# A nanobody at the surface of CutA1

The starting design is a nanobody that sits against CutA1, a divalent ion tolerance protein, mainly through its CDR2 and CDR3 loops. All structures and binding effects described here are computed, not measured.

CutA1 sequence: MVLPEFAVVFCTAPAGEAEALARALVDARLAACVNVVDVHSCFRWKGTVENEAERLLVAKTQHRLLEPLIERIRELHSYETPEIIALPIVGGYAPYLDWVREETA

Starting nanobody: QLQLVETGGGLVKPGGSLRLSCVVSGFNLTDYVMAWVRQAPGKELEWVSSILVRKNLSFYEDSVKGRFTISTDNAKNTLYLQMSSLKPEDTAVYYCARREIDFRKFDYWGQGTQVTVSS

Numbering runs sequentially along each chain, without an antibody scheme. The binder's CDR3 reaches from the target's S78–T81 loop to a strand surface bearing F43, W45, E50, E52 and E54. CDR2 lies beside target L76, S78 and E80, and also touches target E17 on a helix. Each design is compared with the baseline, the best design up to that point.

## CDR3 across the strands and loop

Which is predicted to bind more strongly, R104F or the starting design? Neither; they look equivalent. The binder's R104 lies against target F43, E52, E54 and Y79 and forms a salt bridge with E54. Phenylalanine gives up that bridge, resting on target F43, E50 and E52 while its backbone hydrogen-bonds to Y79. The charge pair therefore seems replaceable, and the baseline is unchanged.

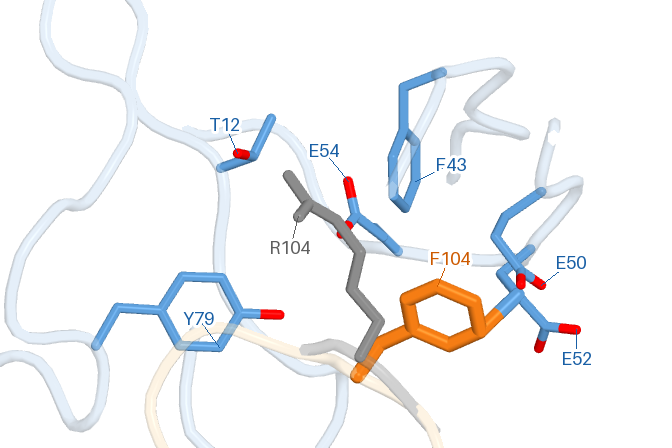
R104F near target F43, E50, E52, E54 and Y79, with the old side chain gray, the new one orange and target residues blue. Each close-up shows one of several predicted models, with close polar atoms joined by dashes; some don't hold up in repeat predictions, and the text doesn't count them.

Is D102P predicted to be a stronger binder than the baseline, or a weaker one? A weaker one. The binder's D102 nestles among target W45, Y79 and T81 and hydrogen-bonds to the backbone of E80 and T81. With proline, the complex cannot be modelled reliably. Losing those bonds is a plausible cause, though proline may also distort CDR3.

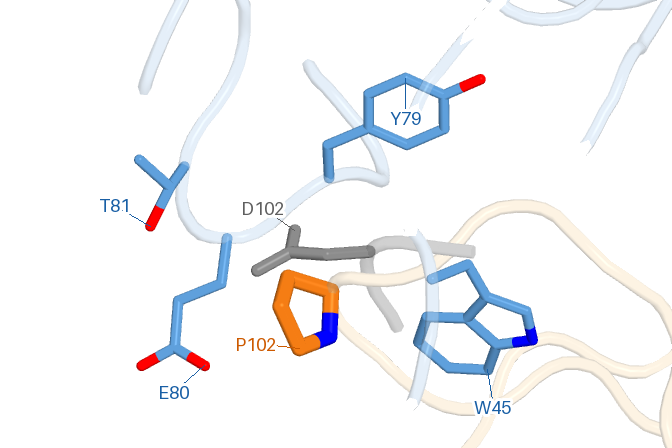
D102P beside target W45, Y79, E80 and T81.

Is the I101L design expected to hold the target more tightly? Seemingly not; its modelled grip stays similar. The binder's I101 touches target Y79 and E80, while leucine keeps only E80, which binder D102 now also touches. The position seems to tolerate either branching pattern, and I101 stays.

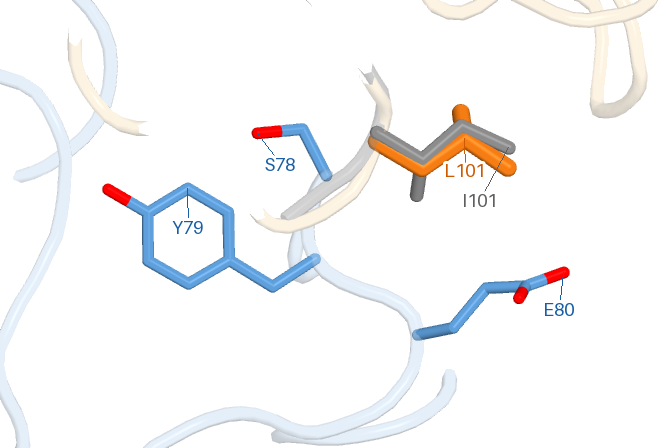
I101L with target S78, Y79 and E80.

Before F103I goes on an order sheet, is it predicted to hurt binding? Yes, computed binding suffers. The ring of binder F103 rests against target F43, W45 and E50, whereas the isoleucine design has no dependable placement. A branched aliphatic group may be a poor substitute for a flat ring beside these aromatics.

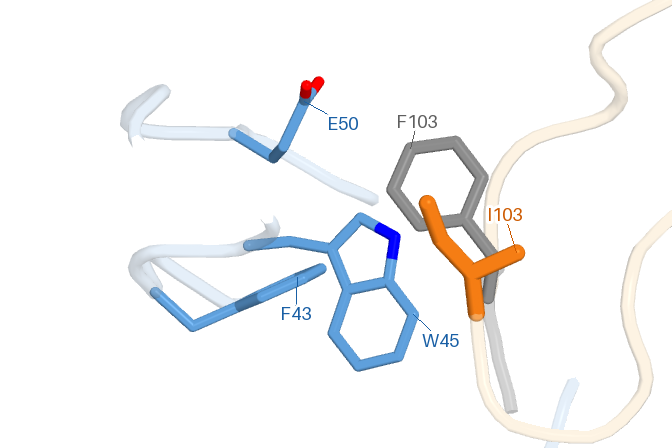
F103I beside target F43, W45 and E50.

Would F103H be worth keeping for predicted binding? Yes, modelled binding improves greatly, and this design becomes the baseline. Where phenylalanine simply leans on target F43, W45 and E50, histidine stays against W45 and hydrogen-bonds to E50. Binder D102 also gains contact with target E80. A compact polar ring probably suits a site that is part aromatic and part acidic.

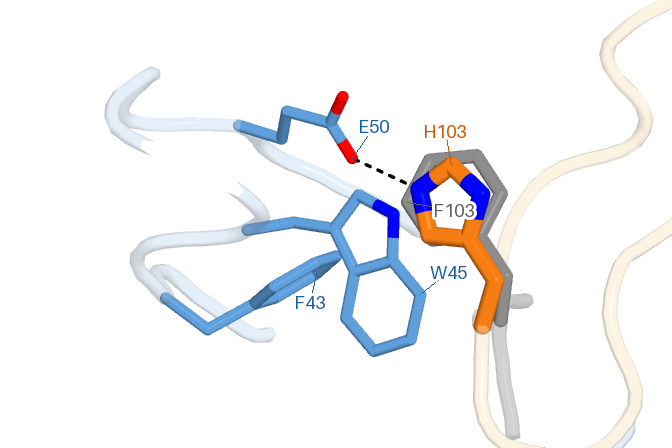
F103H among target F43, W45 and E50.

## The CDR2 flank and the middle of CDR3

Does F59Y reduce predicted affinity? No, computed affinity seems steady. In this baseline, binder F59 lies against target E17 and S78. Tyrosine keeps both, touches target L76 and hydrogen-bonds to the backbone of L76 and S78. The new bonds may only repay the cost of taking a hydroxyl out of water, and F59 stays.

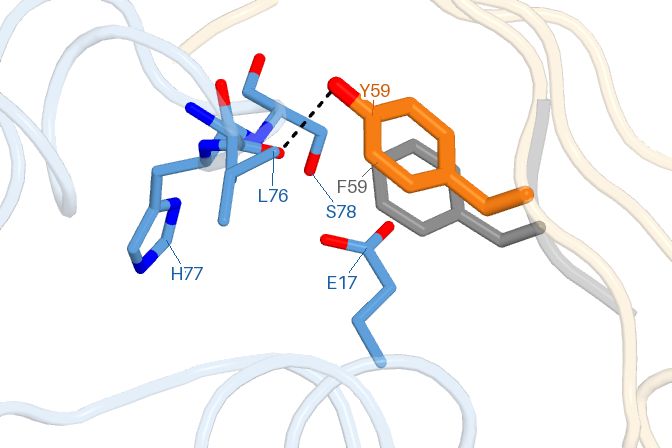
F59Y near target E17, L76, H77 and S78.

Ranking D102V against the baseline, which is modelled to bind more strongly? The baseline, by a wide predicted margin. Binder D102 here hydrogen-bonds to the side chain of target T81 as well as the backbone of E80 and T81. Valine is close in size, but its side chain cannot make such bonds, and no trustworthy complex emerges. Filling the space appears insufficient.

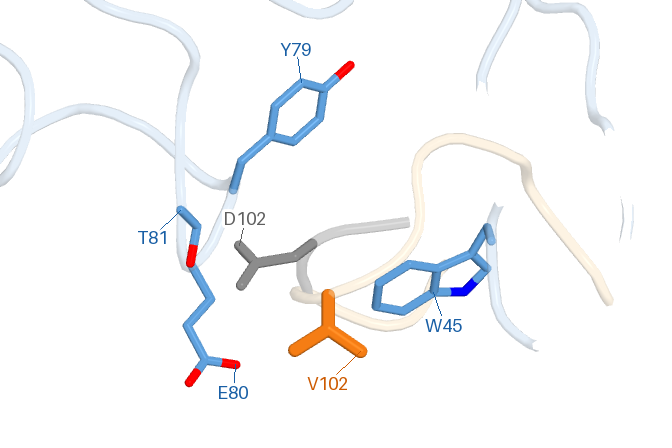
D102V with target W45, Y79, E80 and T81.

Which better describes H103Y in the predictions, a stronger binder or a weaker one? A weaker one. Like binder H103, tyrosine touches target W45 and hydrogen-bonds to E50, and it also presses against F43 and E50. The contacts do not explain the decline, although histidine's smaller ring may fit with less strain.

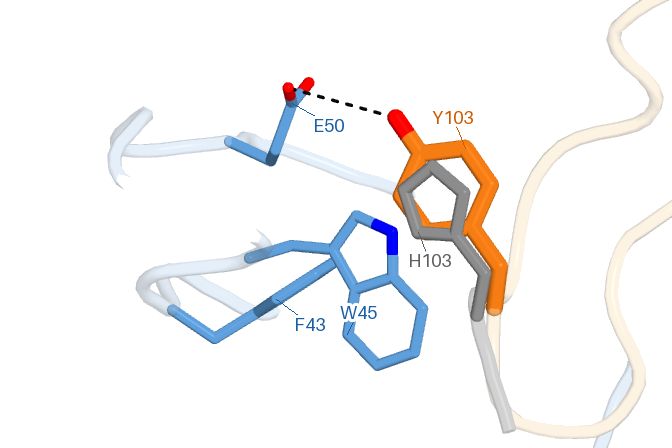
H103Y beside target F43, W45 and E50.

Does the F59K design hold on more tightly in the model? Seemingly not; its predicted grip loosens. Lysine leaves the ring's contacts with target E17 and S78, lying along L76 and H77 and hydrogen-bonding to the backbone of R74 and H77. Binder K55 gains a salt bridge to target E80, but binder R99 loses its bridge to target E17 and binder L57 parts from target L76. A ring at position 59 may help keep this flank seated.

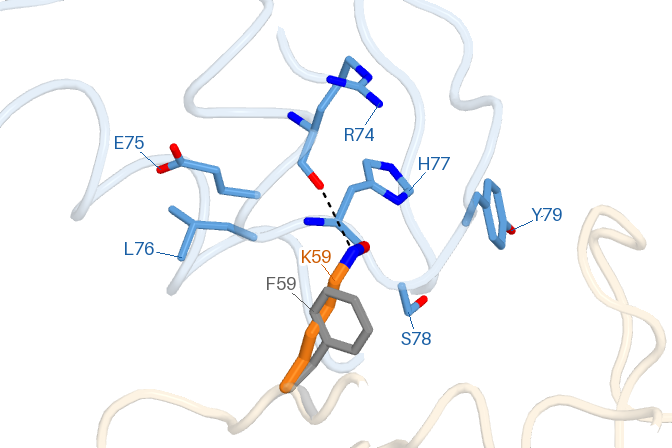
F59K near target R74, L76, H77 and S78, with the old binder laid onto the new pose.

If I order D102Y, should I expect it to hurt binding? Yes, predicted binding suffers badly. The aspartate's hydrogen bonds to target E80 and T81 depend on a short reach, and tyrosine probably crowds that loop without replacing them. The modelled complex is too uncertain to show new contacts.

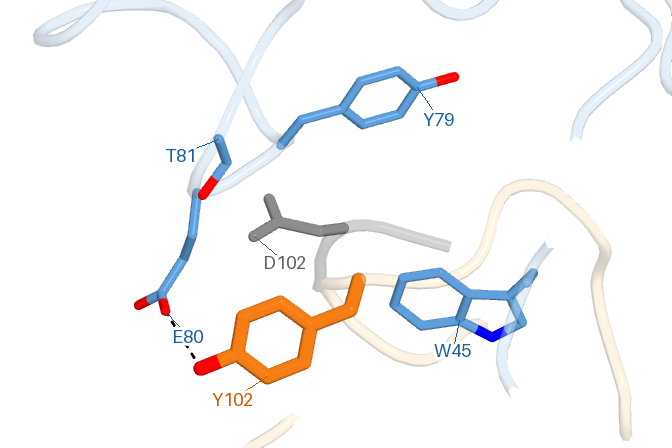
D102Y near target W45, Y79, E80 and T81.

If H103L were adopted, would the predictions support keeping it? No, computed binding declines sharply. Leucine offers neither a ring to set against target W45 nor a hydrogen bond for E50, and the binder finds no convincing position. Together with the isoleucine result, this suggests that hydrophobicity alone serves the site poorly.

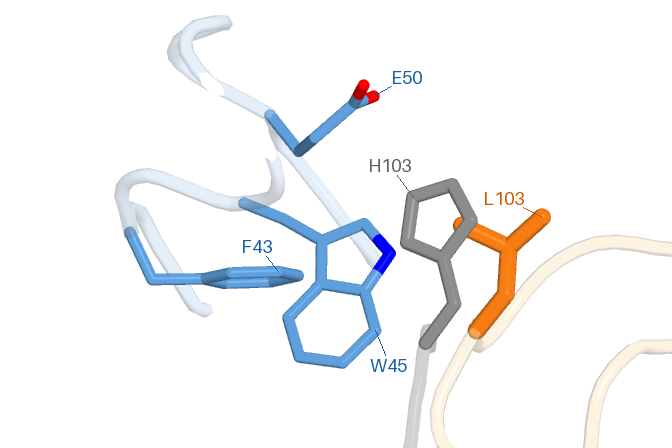
H103L with target F43, W45 and E50.

Does L52N lower the binder's modelled affinity? No, predicted affinity rises, and L52N joins F103H in the baseline. The leucine in CDR2 merely rests on target S78, whereas asparagine hydrogen-bonds to its backbone. Nearby, binder K55 gains hydrogen bonds to the backbone of target R74, H77 and Y79, although binder R104 loses touch with target Y79. A polar side chain plausibly lets CDR2 settle against this exposed backbone.

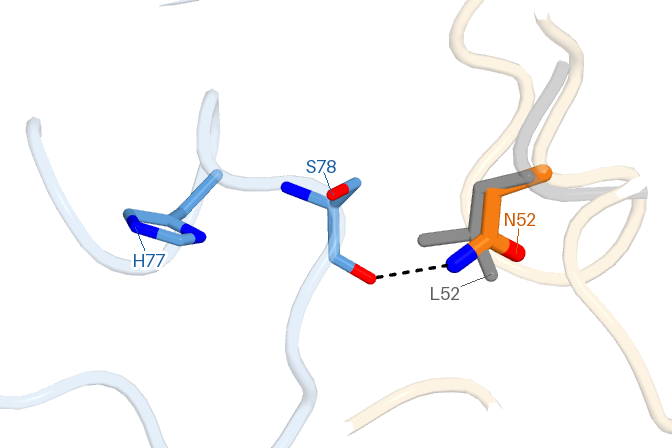
L52N beside target H77 and S78.

## CDR3 beside the target's W45

Between D102H and the baseline, which has the stronger predicted binding? The baseline, by far. Histidine can form hydrogen bonds, yet this design yields no reliable bound structure. With proline, valine and tyrosine also ranking lower, the backbone of target E80 and T81 seems to favor a small, negatively charged acceptor.

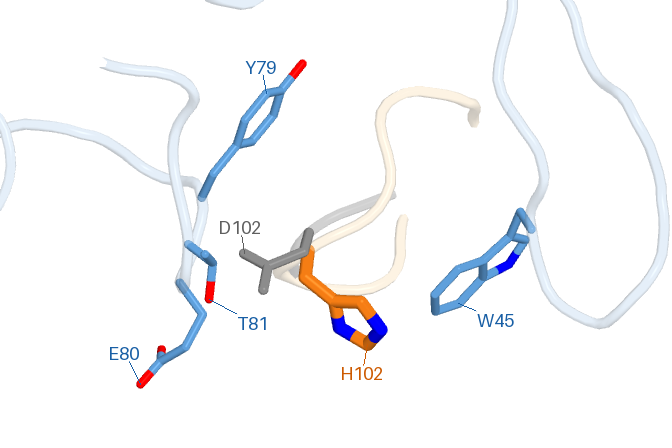
D102H among target W45, Y79, E80 and T81.

Does E100D come out as a stronger or a weaker binder in the calculation? A much weaker one. Both glutamate and aspartate at binder position 100 touch target W45 and form a salt bridge with K46, so the contacts leave the drop unexplained. Perhaps the shorter side chain reaches the same partners only by straining CDR3.

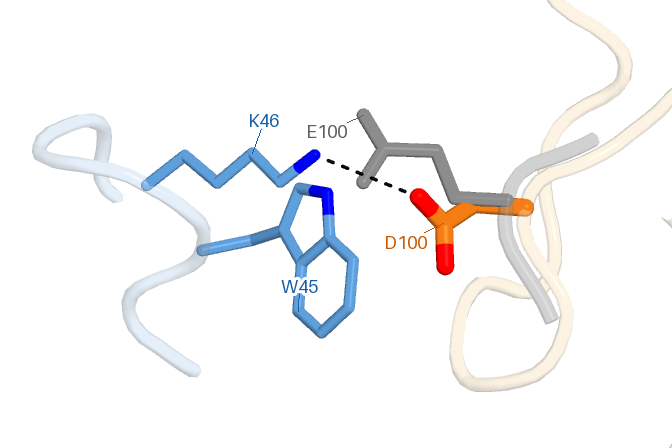
E100D with target W45 and K46.

## CDR2 and CDR1 by the helices

Is L57Y predicted to tighten the hold on the target? Seemingly not; the modelled grip loosens greatly. Tyrosine rests on target L76 just as binder L57 does, and binder D62 even gains a salt bridge to target R23. Nothing in these contacts accounts for the loss, though the ring may be too bulky beside the helix.

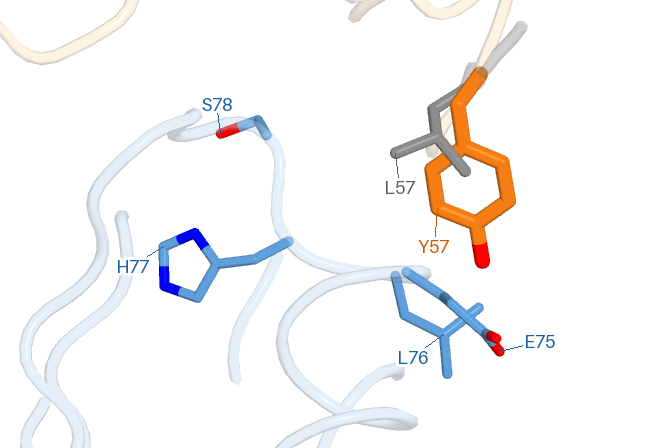
L57Y near target E75, L76, H77 and S78.

Before ordering V33Y, is there a predicted cost to binding? Yes, modelled binding suffers. Binder V33, in CDR1, only grazes target S78. Tyrosine reaches target E17 and S78 and hydrogen-bonds to E17, while binder R104 regains target Y79. However, binder R99 loses its salt bridge to target E17, so the new bond may displace a more useful interaction.

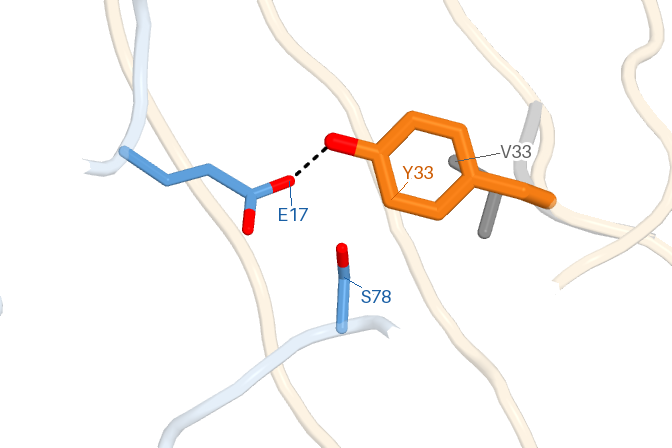
V33Y beside target E17 and S78.

## CDR3 on the strand surface

Would R104P be worth adopting for predicted binding? Yes, computed binding improves, and the substitution is carried forward. Proline keeps arginine's contacts with target F43, E52 and E54 without the salt bridge to E54. Binder H103 gains target E52, binder R99 loses target Y79, and binder D62 no longer sits close to the like-charged target E19. Since phenylalanine also drops the bridge but brings no gain in the starting design, the benefit may come from proline's compact shape or its stiffening of CDR3.

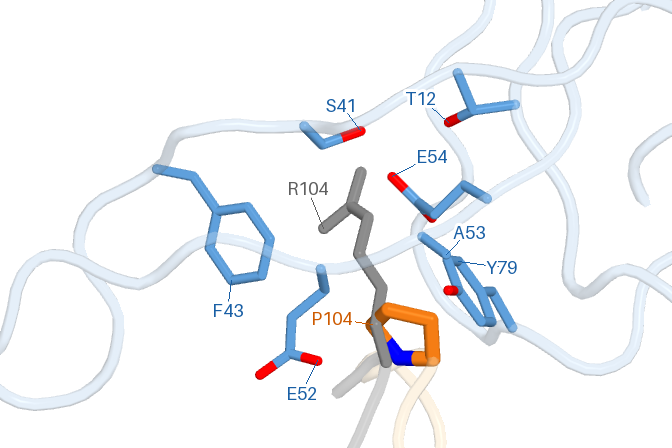
R104P near target F43, E52, E54 and Y79.

## The whole interface

The best design overall is L52N/F103H/R104P. It is predicted to bind far better than the starting design, and its interface is modelled with confidence.

Its sequence: QLQLVETGGGLVKPGGSLRLSCVVSGFNLTDYVMAWVRQAPGKELEWVSSINVRKNLSFYEDSVKGRFTISTDNAKNTLYLQMSSLKPEDTAVYYCARREIDHPKFDYWGQGTQVTVSS

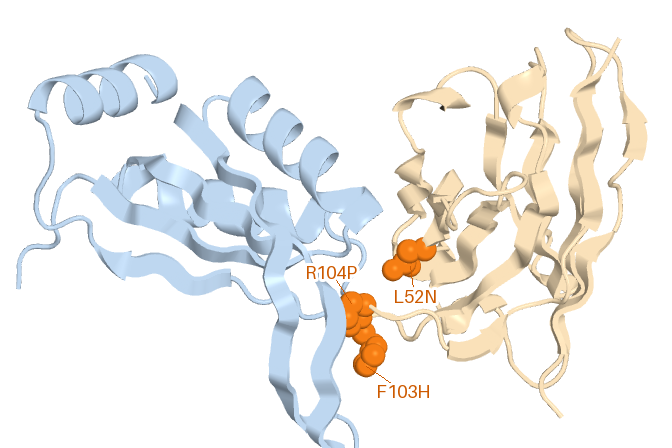
The whole L52N/F103H/R104P complex, with the target pale blue, the binder pale orange and the substituted side chains as orange spheres.

What does CutA1 want from a binder? The predictions favor a CDR3 anchored by D102, whose small carboxylate meets the backbone of target E80 and T81. They favor a compact polar ring at binder position 103, with histidine between target W45 and E50, and the full reach of glutamate at binder position 100 toward target K46. Binder position 104 needs no positive charge despite its acidic surroundings and does best with proline, while position 101 accepts isoleucine or leucine.

In the binder's CDR2, the predictions favor asparagine at 52 for the backbone of target S78, leucine at 57 against target L76, and phenylalanine or tyrosine at 59. Binder R54, K55 and R99 add polar contacts along the target's R74–E80 stretch, though no design tests them directly.

The predictions argue against replacing binder D102, shortening E100, putting aliphatic side chains or larger rings at 103, or introducing lysine at 59 or tyrosine at 33 or 57. An added hydrogen bond does not by itself improve modelled binding: the favored ones come from compact side chains that appear to fit the space available.